# Fitting a nanobody to a DUF1127 domain-containing protein

A phenylalanine sits in a helix near the N-terminus of the target, a DUF1127 domain-containing protein, and shares its site with tryptophans and arginines. The binder is a 121-residue nanobody.

Target sequence: MSLFQLLATHWEELEGDFQQTYGIDLRDLWRGRLSAARCWVLLTQLPPGSRIWRMLGGPMAWGMVERAVREEGWRLASQNAGKELPRPEPPAPGWRDKQDDLRRREERRLARFMQRHAERNN

Starting binder: EVQLVESGGGLVQPGRSLTLSCAASGFTVSERVMTWYRQAPGKQRELVAFIMPDGTRYADSVKGRFTISRDNAKNSIYLQMNSLRPEDTALYYCAAFDEDDVGYNDDLAYWGQGTQVTVSS

In silico complex, binder last:
């Protein structure tokens, strides 16, 4: 996996990540204000849960808080079962953005439905 | 021996077109990331465009005006430059990067000597 492969296939995710994490406009790569070598260094230092890691999948796709919650949940489930359960698998590549969007839309629809039903029954 | 030889530069009027060529020897252009860079006097070298087997990307300042392409039979890449502007004046470089490289390393890249493009009225 090389810098130029990621720039060609995931430019938009990297642009968002660089702006959010560093306040850097990734387009400065074209303007001579961001070298390709520096771009690679900053890319590899993007925090867990960044857009690029969610697109690539694997353990870096989980943010720091999400990872901690999943680890604690696994520990508690293992204690309740009296044995060490299999660890949860990280997200598959390319899957998460589409599924997260669909899930969030469905969660909002469900929340609005439950609120309306609670208001009527009360 | 690996060589990259750029050609096709020259003096042109604004709004005209020019095609740069980069002939490669000692490796196959389809196996590498091929790039065009440019450097104007007193400025840092900037990335203009790159091409790989599965994609191309362009600087915003040239998008819609410049097209990078590859001819595997001639083992060459090209930069078609349309609607040229005075700010496109620069020395244009072809460079080859190993696509199997896990990162980025300028020391592992091959560079041509450049071809001058001058756009003036």
């Amino acid at each position: 996996m090389s810098l130029f492969q990621l720039l060609a296939t995931h430019w938009e995710e990297l642009e968002g990540d660089f702006q959010q994490t560093y306040g850097i406009d990734l387009r400065d790569l074209w303007r001579g204000r961001l070298s390709a070598a520096r771009c690679w260094v900053l890319l590899t230092q993007l925090p867990p849960g960044s857009r690029i890691w969610r697109m690539l999948g694997g353990p870096m796709a989980w943010g720091m808080v999400e990872r901690a919650v999943r680890e604690e949940g696994w520990r508690l489930a293992s204690q309740n079962a009296g044995k060490e359960l299999p660890r949860p698998e990280p997200p598959a590549p390319g899957w998460r953005d589409k599924q997260d969007d669909l899930r969030r839309r469905e969660e909002r629809r469900l929340a609005r439905f439950m609120q309306r039903h609670a208001e009527r029954n009360n | 021996e690996v060589q990259l030889v750029e050609s096709g530069g020259g003096l042109v009027q604004p709004g005209r077109s020019l095609t740069l060529s980069c002939a490669a020897s000692g490796f196959t252009v389809s196996e590498r990331v091929m790039t065009w860079y440019r450097q104007a006097p007193g400025k840092q070298r900037e990335l203009v465009a790159f091409i790989m087997p599965d994609g191309t990307r362009y600087a915003d300042s040239v998008k819609g005006r410049f097209t990078i392409s590859r001819d595997n039979a001639k083992n060459s890449i090209y930069l078609q430059m349309n609607s040229l502007r005075p700010e496109d004046t620069a020395l244009y470089y072809c460079a080859a990067f190993d696509e199997d490289d896990v990162g980025y390393n300028d020391d592992l890249a091959y560079w041509g000597q450049g071809t001058q493009v001058t756009v003036s009225s």

All structures and outcomes here are computed, with nothing measured in a lab. Numbering is sequential along each chain and follows no antibody scheme. Each mutant is made from the parent, the best design so far.

## N105->S

Problem: The binder's N105 is in CDR3, and its contacts are unknown because the starting design cannot be reliably placed on the target. Is N105->S predicted to bind worse than the parent?

Solution: No, they are comparable. The smaller polar side chain leaves the placement unresolved, and the parent stays.

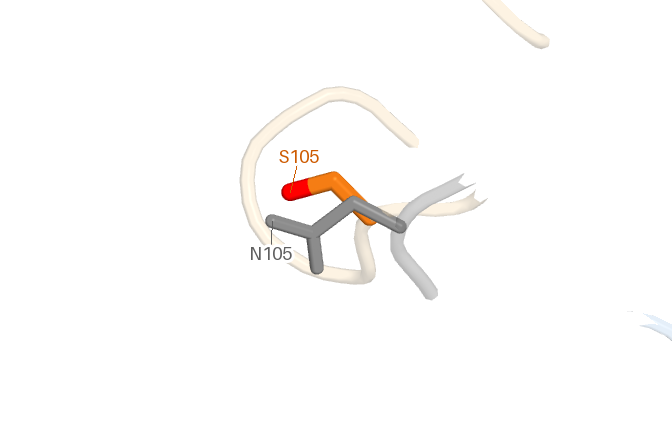
N105->S, with the old side chain in gray, the new one in orange and no target residue (blue in other close-ups) near enough to draw. Each close-up shows one of several predicted models, with close polar atoms joined by dashes; some don't hold up in repeat predictions, and the text doesn't count them.

## T35->M/R57->I/Y58->L/G103->V

Problem: These binder positions span all three CDRs and have no established partners. Should T35->M/R57->I/Y58->L/G103->V be expected to bind worse than the parent?

Solution: Yes, worse, so it is dropped. The added hydrophobic side chains yield no dependable model of the complex.

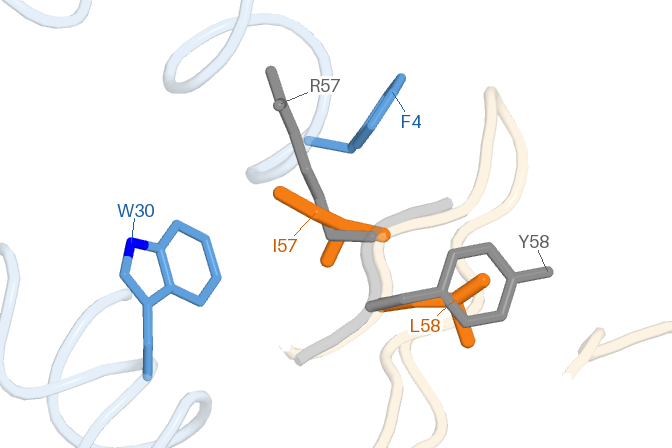
R57->I/Y58->L with target F4 and W30.

## A59->V

Problem: The binder's A59, in CDR2, has no known contact. Is A59->V a weaker or stronger predicted partner?

Solution: Weaker, it appears. Valine adds branched bulk, but without a trustworthy structure the cause is unknown.

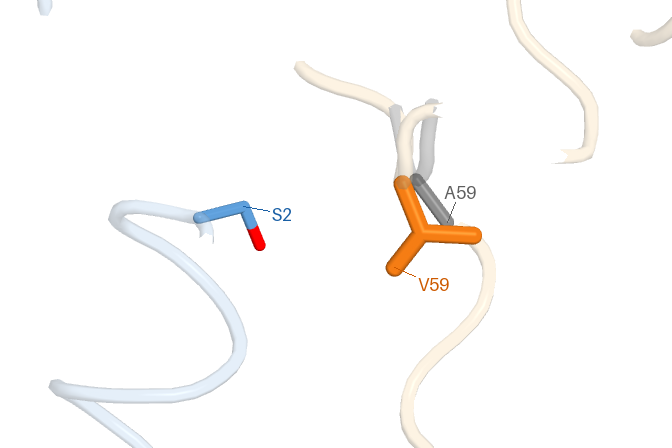
A59->V with target S2.

## F50->Y/G103->A/Y104->R

Problem: Contacts are undefined for the binder's F50 in CDR2 and G103 and Y104 in CDR3. Is F50->Y/G103->A/Y104->R positive, negative or null for predicted affinity?

Solution: Negative, most likely. A hydroxyl, a methyl and a positive charge arrive together, so none can be blamed alone.

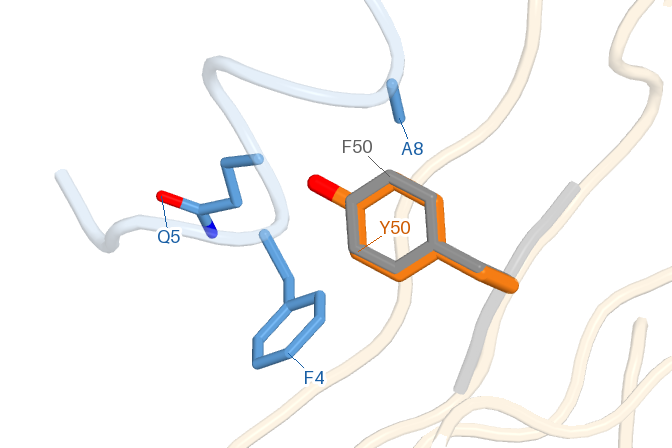
F50->Y with target F4, Q5 and A8.

## R57->S

Problem: The binder's R57 is a long, charged CDR2 residue with no assigned partner. Would R57->S be expected to bind better or worse than the parent?

Solution: Worse. Serine gives up reach and charge, though neither design is placed well enough to show whether that matters.

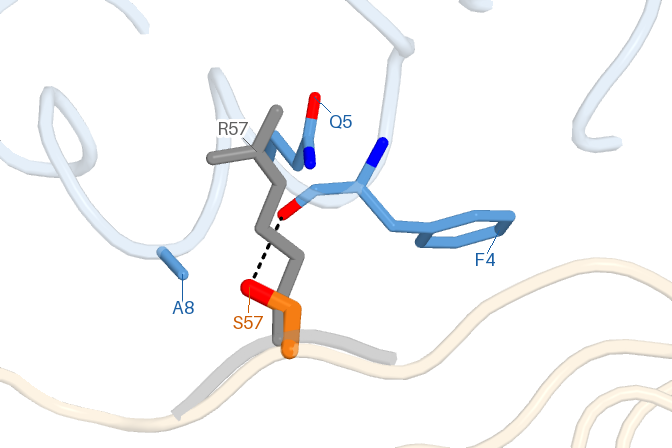
R57->S with target F4, Q5 and A8.

## P53->V/G103->H/Y104->F/A109->L

Problem: The binder's P53 is in CDR2 and the other positions are in CDR3, all without defined contacts. Is P53->V/G103->H/Y104->F/A109->L predicted to bind worse than the parent?

Solution: Yes, worse. Its position on the target remains uncertain, so contacts offer no explanation.

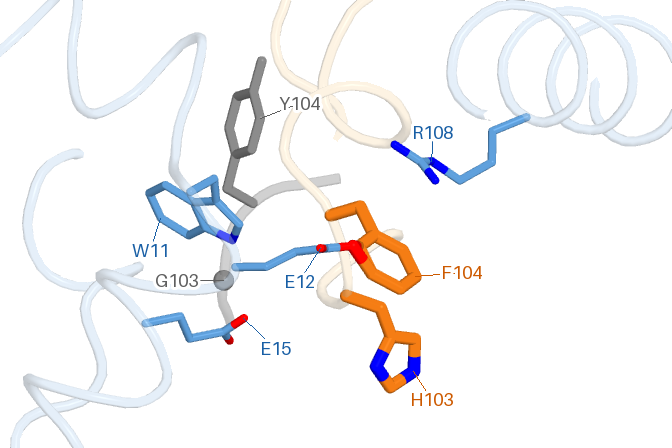
G103->H/Y104->F with target W11, E12, E15 and R108.

## F97->M/V102->Y/G103->T

Problem: What these CDR3 residues of the binder touch is unresolved. Should F97->M/V102->Y/G103->T be expected to bind worse than the parent?

Solution: Yes, worse than the parent. Replacing glycine and adding bulk may restrict the loop, but no reliable complex supports that guess.

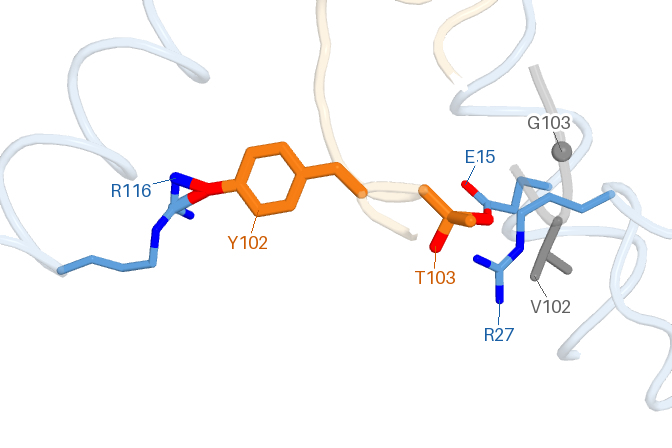
V102->Y/G103->T with target E15, R27 and R116.

## F50->W

Problem: The binder's F50, in CDR2, has no settled partner. Is F50->W, which enlarges its aromatic side chain, a weaker or stronger predicted binder?

Solution: Weaker, it appears, with no clear interface to explain why. The starting design is still the parent.

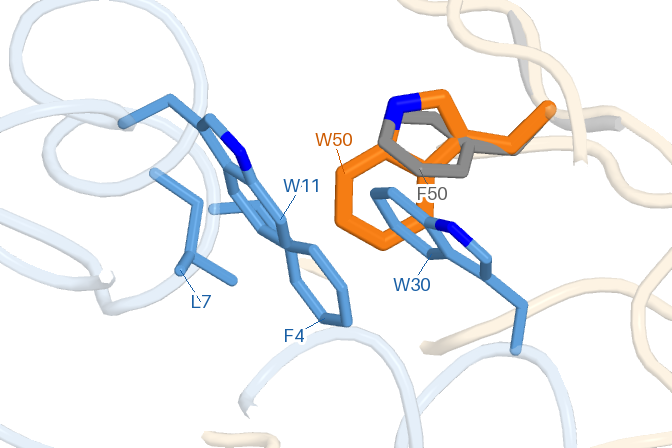
F50->W with target F4, L7, W11 and W30.

## R32->Y

Problem: The binder's R32 lies in CDR1, its contacts unknown. Does R32->Y rate as positive, negative or null for predicted affinity?

Solution: Positive, most likely, and this mutant becomes the parent. The binder now takes a definite position, although Y32 itself makes no lasting target contact. Removing a positive charge may ease the approach to an arginine-rich target.

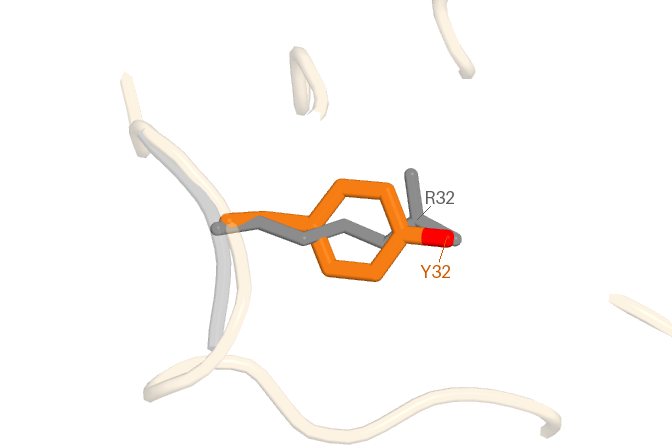
R32->Y, with no target residue near enough to draw.

## T28->H/F97->I/V102->P

Problem: The binder's T28, in CDR1, grazes target Q115. In CDR3, F97 rests against target F4 and V102 brushes target M1. Would T28->H/F97->I/V102->P be expected to bind better or worse than the parent?

Solution: Better, and all three mutations carry forward. H28 has no persistent partner, I97 still meets target F4, and P102 lies against target W40 and hydrogen-bonds to it through its own backbone.

Elsewhere, binder G103 loses its backbone bonds to target M1 and L3. In exchange, binder Y104 bonds to the backbone of target L3, binder L47 pairs backbones with target W30, and binder D54 meets target Q5. Proline may stiffen CDR3 in a useful shape, but its effect is not isolated.

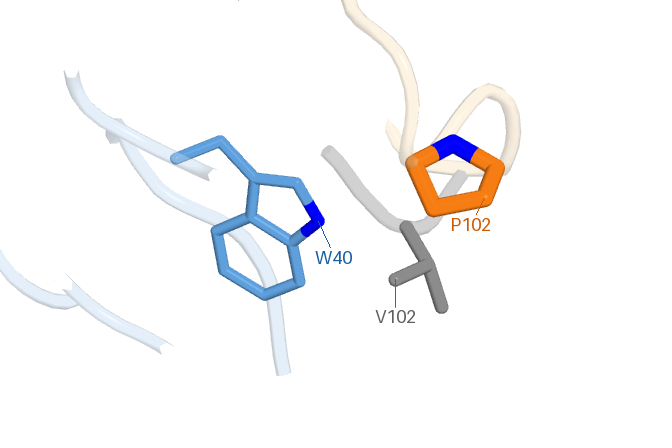
V102->P with target W40.

## R57->N

Problem: In CDR2, the binder's R57 hydrogen-bonds to the backbone of target L7 and A8 and lies against target A8, W11 and W30. Is R57->N predicted to bind worse than the parent?

Solution: Yes, far worse, and the mutant no longer has a reliable placement. This parent probably relies on arginine's reach, which lets it cover the tryptophans while bonding to backbone.

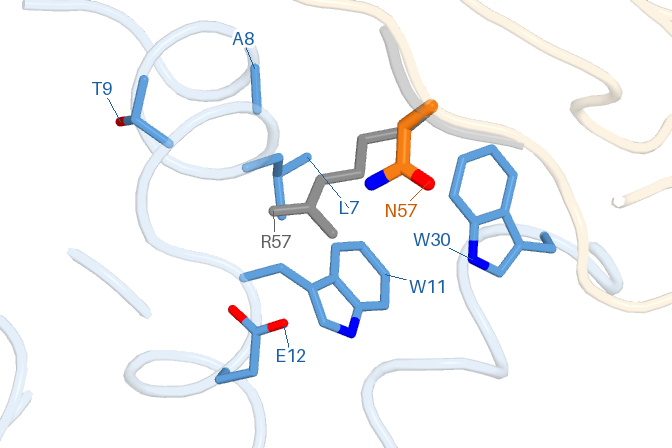
R57->N with target L7, A8, W11 and W30 among the residues drawn.

## E31->D/M52->V/R57->N/G103->Y

Problem: The binder's E31 (CDR1) has no stable contact, M52 (CDR2) touches target F4 and Q5, and G103 (CDR3) skims target A37. Its R57 still engages target L7, A8, W11 and W30. Should E31->D/M52->V/R57->N/G103->Y be expected to bind worse than the parent?

Solution: No, it should bind better, and it becomes the parent. D31 touches target R112, V52 keeps target F4, and Y103 only skims target A37. N57 retains the bond to target L7's backbone and the contact with W30.

Binder E99 gains a hydrogen bond to the backbone of target Q5, binder Y104 gains one to target R105, and binder P102 reaches target L102. Binder E46 loses touch with target R31.

Since R57->N alone is strongly unfavorable, its companions apparently compensate, perhaps by letting the shorter side chains and CDR3 settle together. Which of them does so is unresolved.

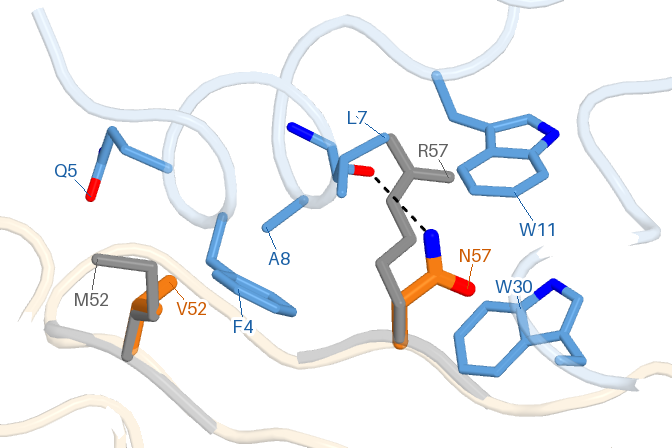
M52->V/R57->N with target F4, Q5, L7, A8, W11 and W30.

## D31->N/D98->Y/E99->Y

Problem: The binder's D31 touches target R112, and D98, in CDR3, forms salt bridges with target R109 and R112. Its neighbor E99 hydrogen-bonds to target S2, to the backbone of L3, F4 and Q5 and, through its own backbone, to R105. Is D31->N/D98->Y/E99->Y a weaker or stronger predicted partner?

Solution: Much weaker, it appears, with no dependable placement. The likely cause is the loss of carboxylates, which suit both arginines and the exposed backbone amides at the start of a helix. Each mutation's share is unknown.

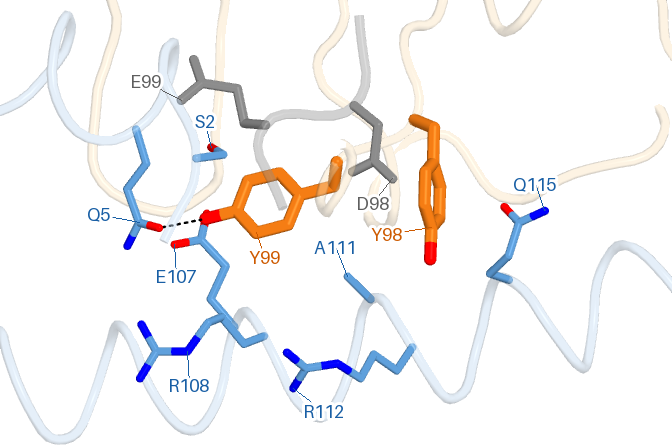
D98->Y/E99->Y with target residues including S2, Q5, R108 and R112.

## H28->Y/V33->L/D54->S/Y104->I

Problem: In the binder's CDR1, H28 grazes target E119 and V33 touches target F4. In CDR2, D54 hydrogen-bonds to target Q5. In CDR3, Y104 nestles among target L3, F4, A36, A37, W40 and R105, bonding to R105 and the L3 backbone. Is H28->Y/V33->L/D54->S/Y104->I positive, negative or null for predicted affinity?

Solution: Strongly negative, most likely, and the complex becomes uncertain. Isoleucine lacks tyrosine's ring and hydroxyl, which makes Y104->I a plausible cause, though the other mutations may contribute.

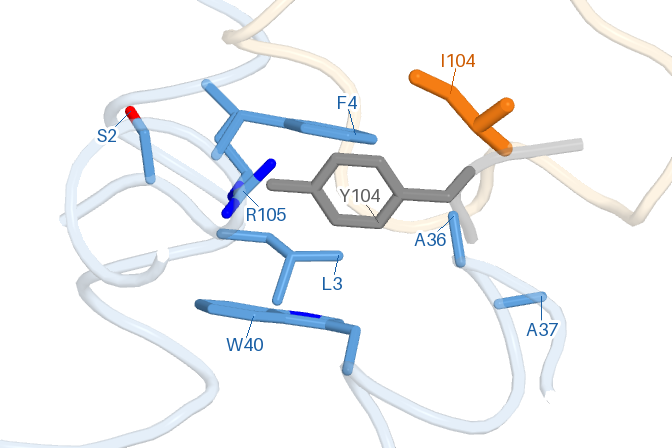
Y104->I with target S2, L3, F4, A36, A37, W40 and R105.

## N105->S

Problem: In the current parent, CDR3 residue N105 makes no consistent target contact. Would N105->S be expected to bind better or worse?

Solution: Neither; about the same, so the parent stays. S105 also lacks a steady partner, which may explain the result, although binder V52 picks up a contact with target Q5.

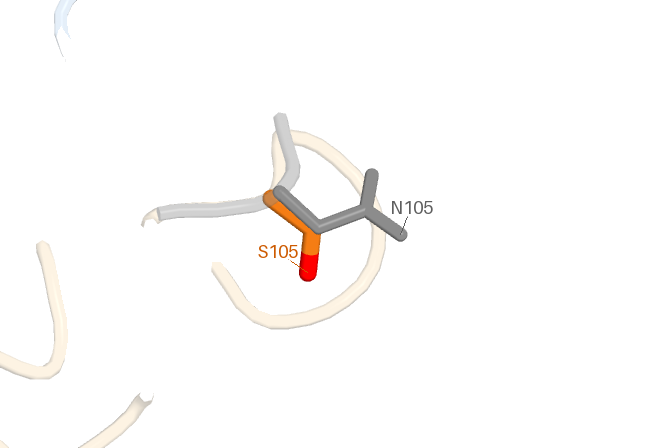
N105->S, with no target residue close enough to show.

## What this target wants from a binder

The best design carries T28->H/E31->D/R32->Y/M52->V/R57->N/F97->I/V102->P/G103->Y. It is predicted to bind far better than the start, with moderate confidence in its interface.

Final sequence: EVQLVESGGGLVQPGRSLTLSCAASGFHVSDYVMTWYRQAPGKQRELVAFIVPDGTNYADSVKGRFTISRDNAKNSIYLQMNSLRPEDTALYYCAAIDEDDPYYNDDLAYWGQGTQVTVSS

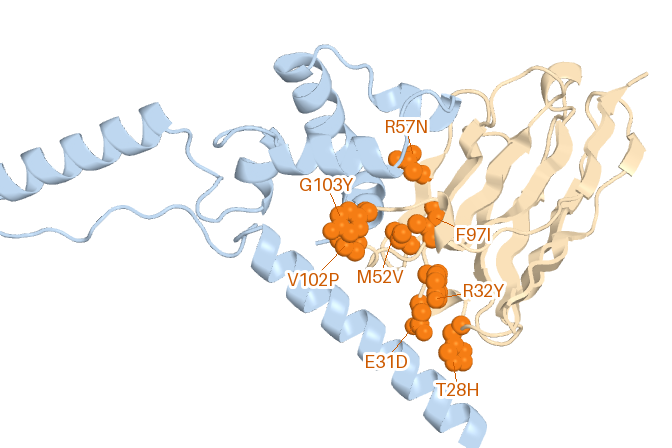
The final complex, with the target in pale blue, the binder in pale orange and side chains that differ from the start as orange spheres.

The predictions favor a hydrophobic surround for target F4, supplied by binder V33, F50, V52, I97 and Y104. Target W30 anchors a second patch, met by binder L47, F50, N57 and A59. In CDR3, the favored design has a tyrosine at 104 that both packs and hydrogen-bonds, and a proline at 102 whose backbone bonds to target W40.

They also favor acidic side chains. Binder D98 and D100 together pair with target R108, R109 and R112, binder E99 caps the target's first helix, and framework D60 pairs with target R27.

The predictions argue against arginine at binder position 32, against removing the acids at 31, 98 and 99 together, and against the tested combinations that replace Y104. Shortening binder R57 alone is also unfavorable, yet asparagine serves there alongside other mutations, so that position is best judged in context.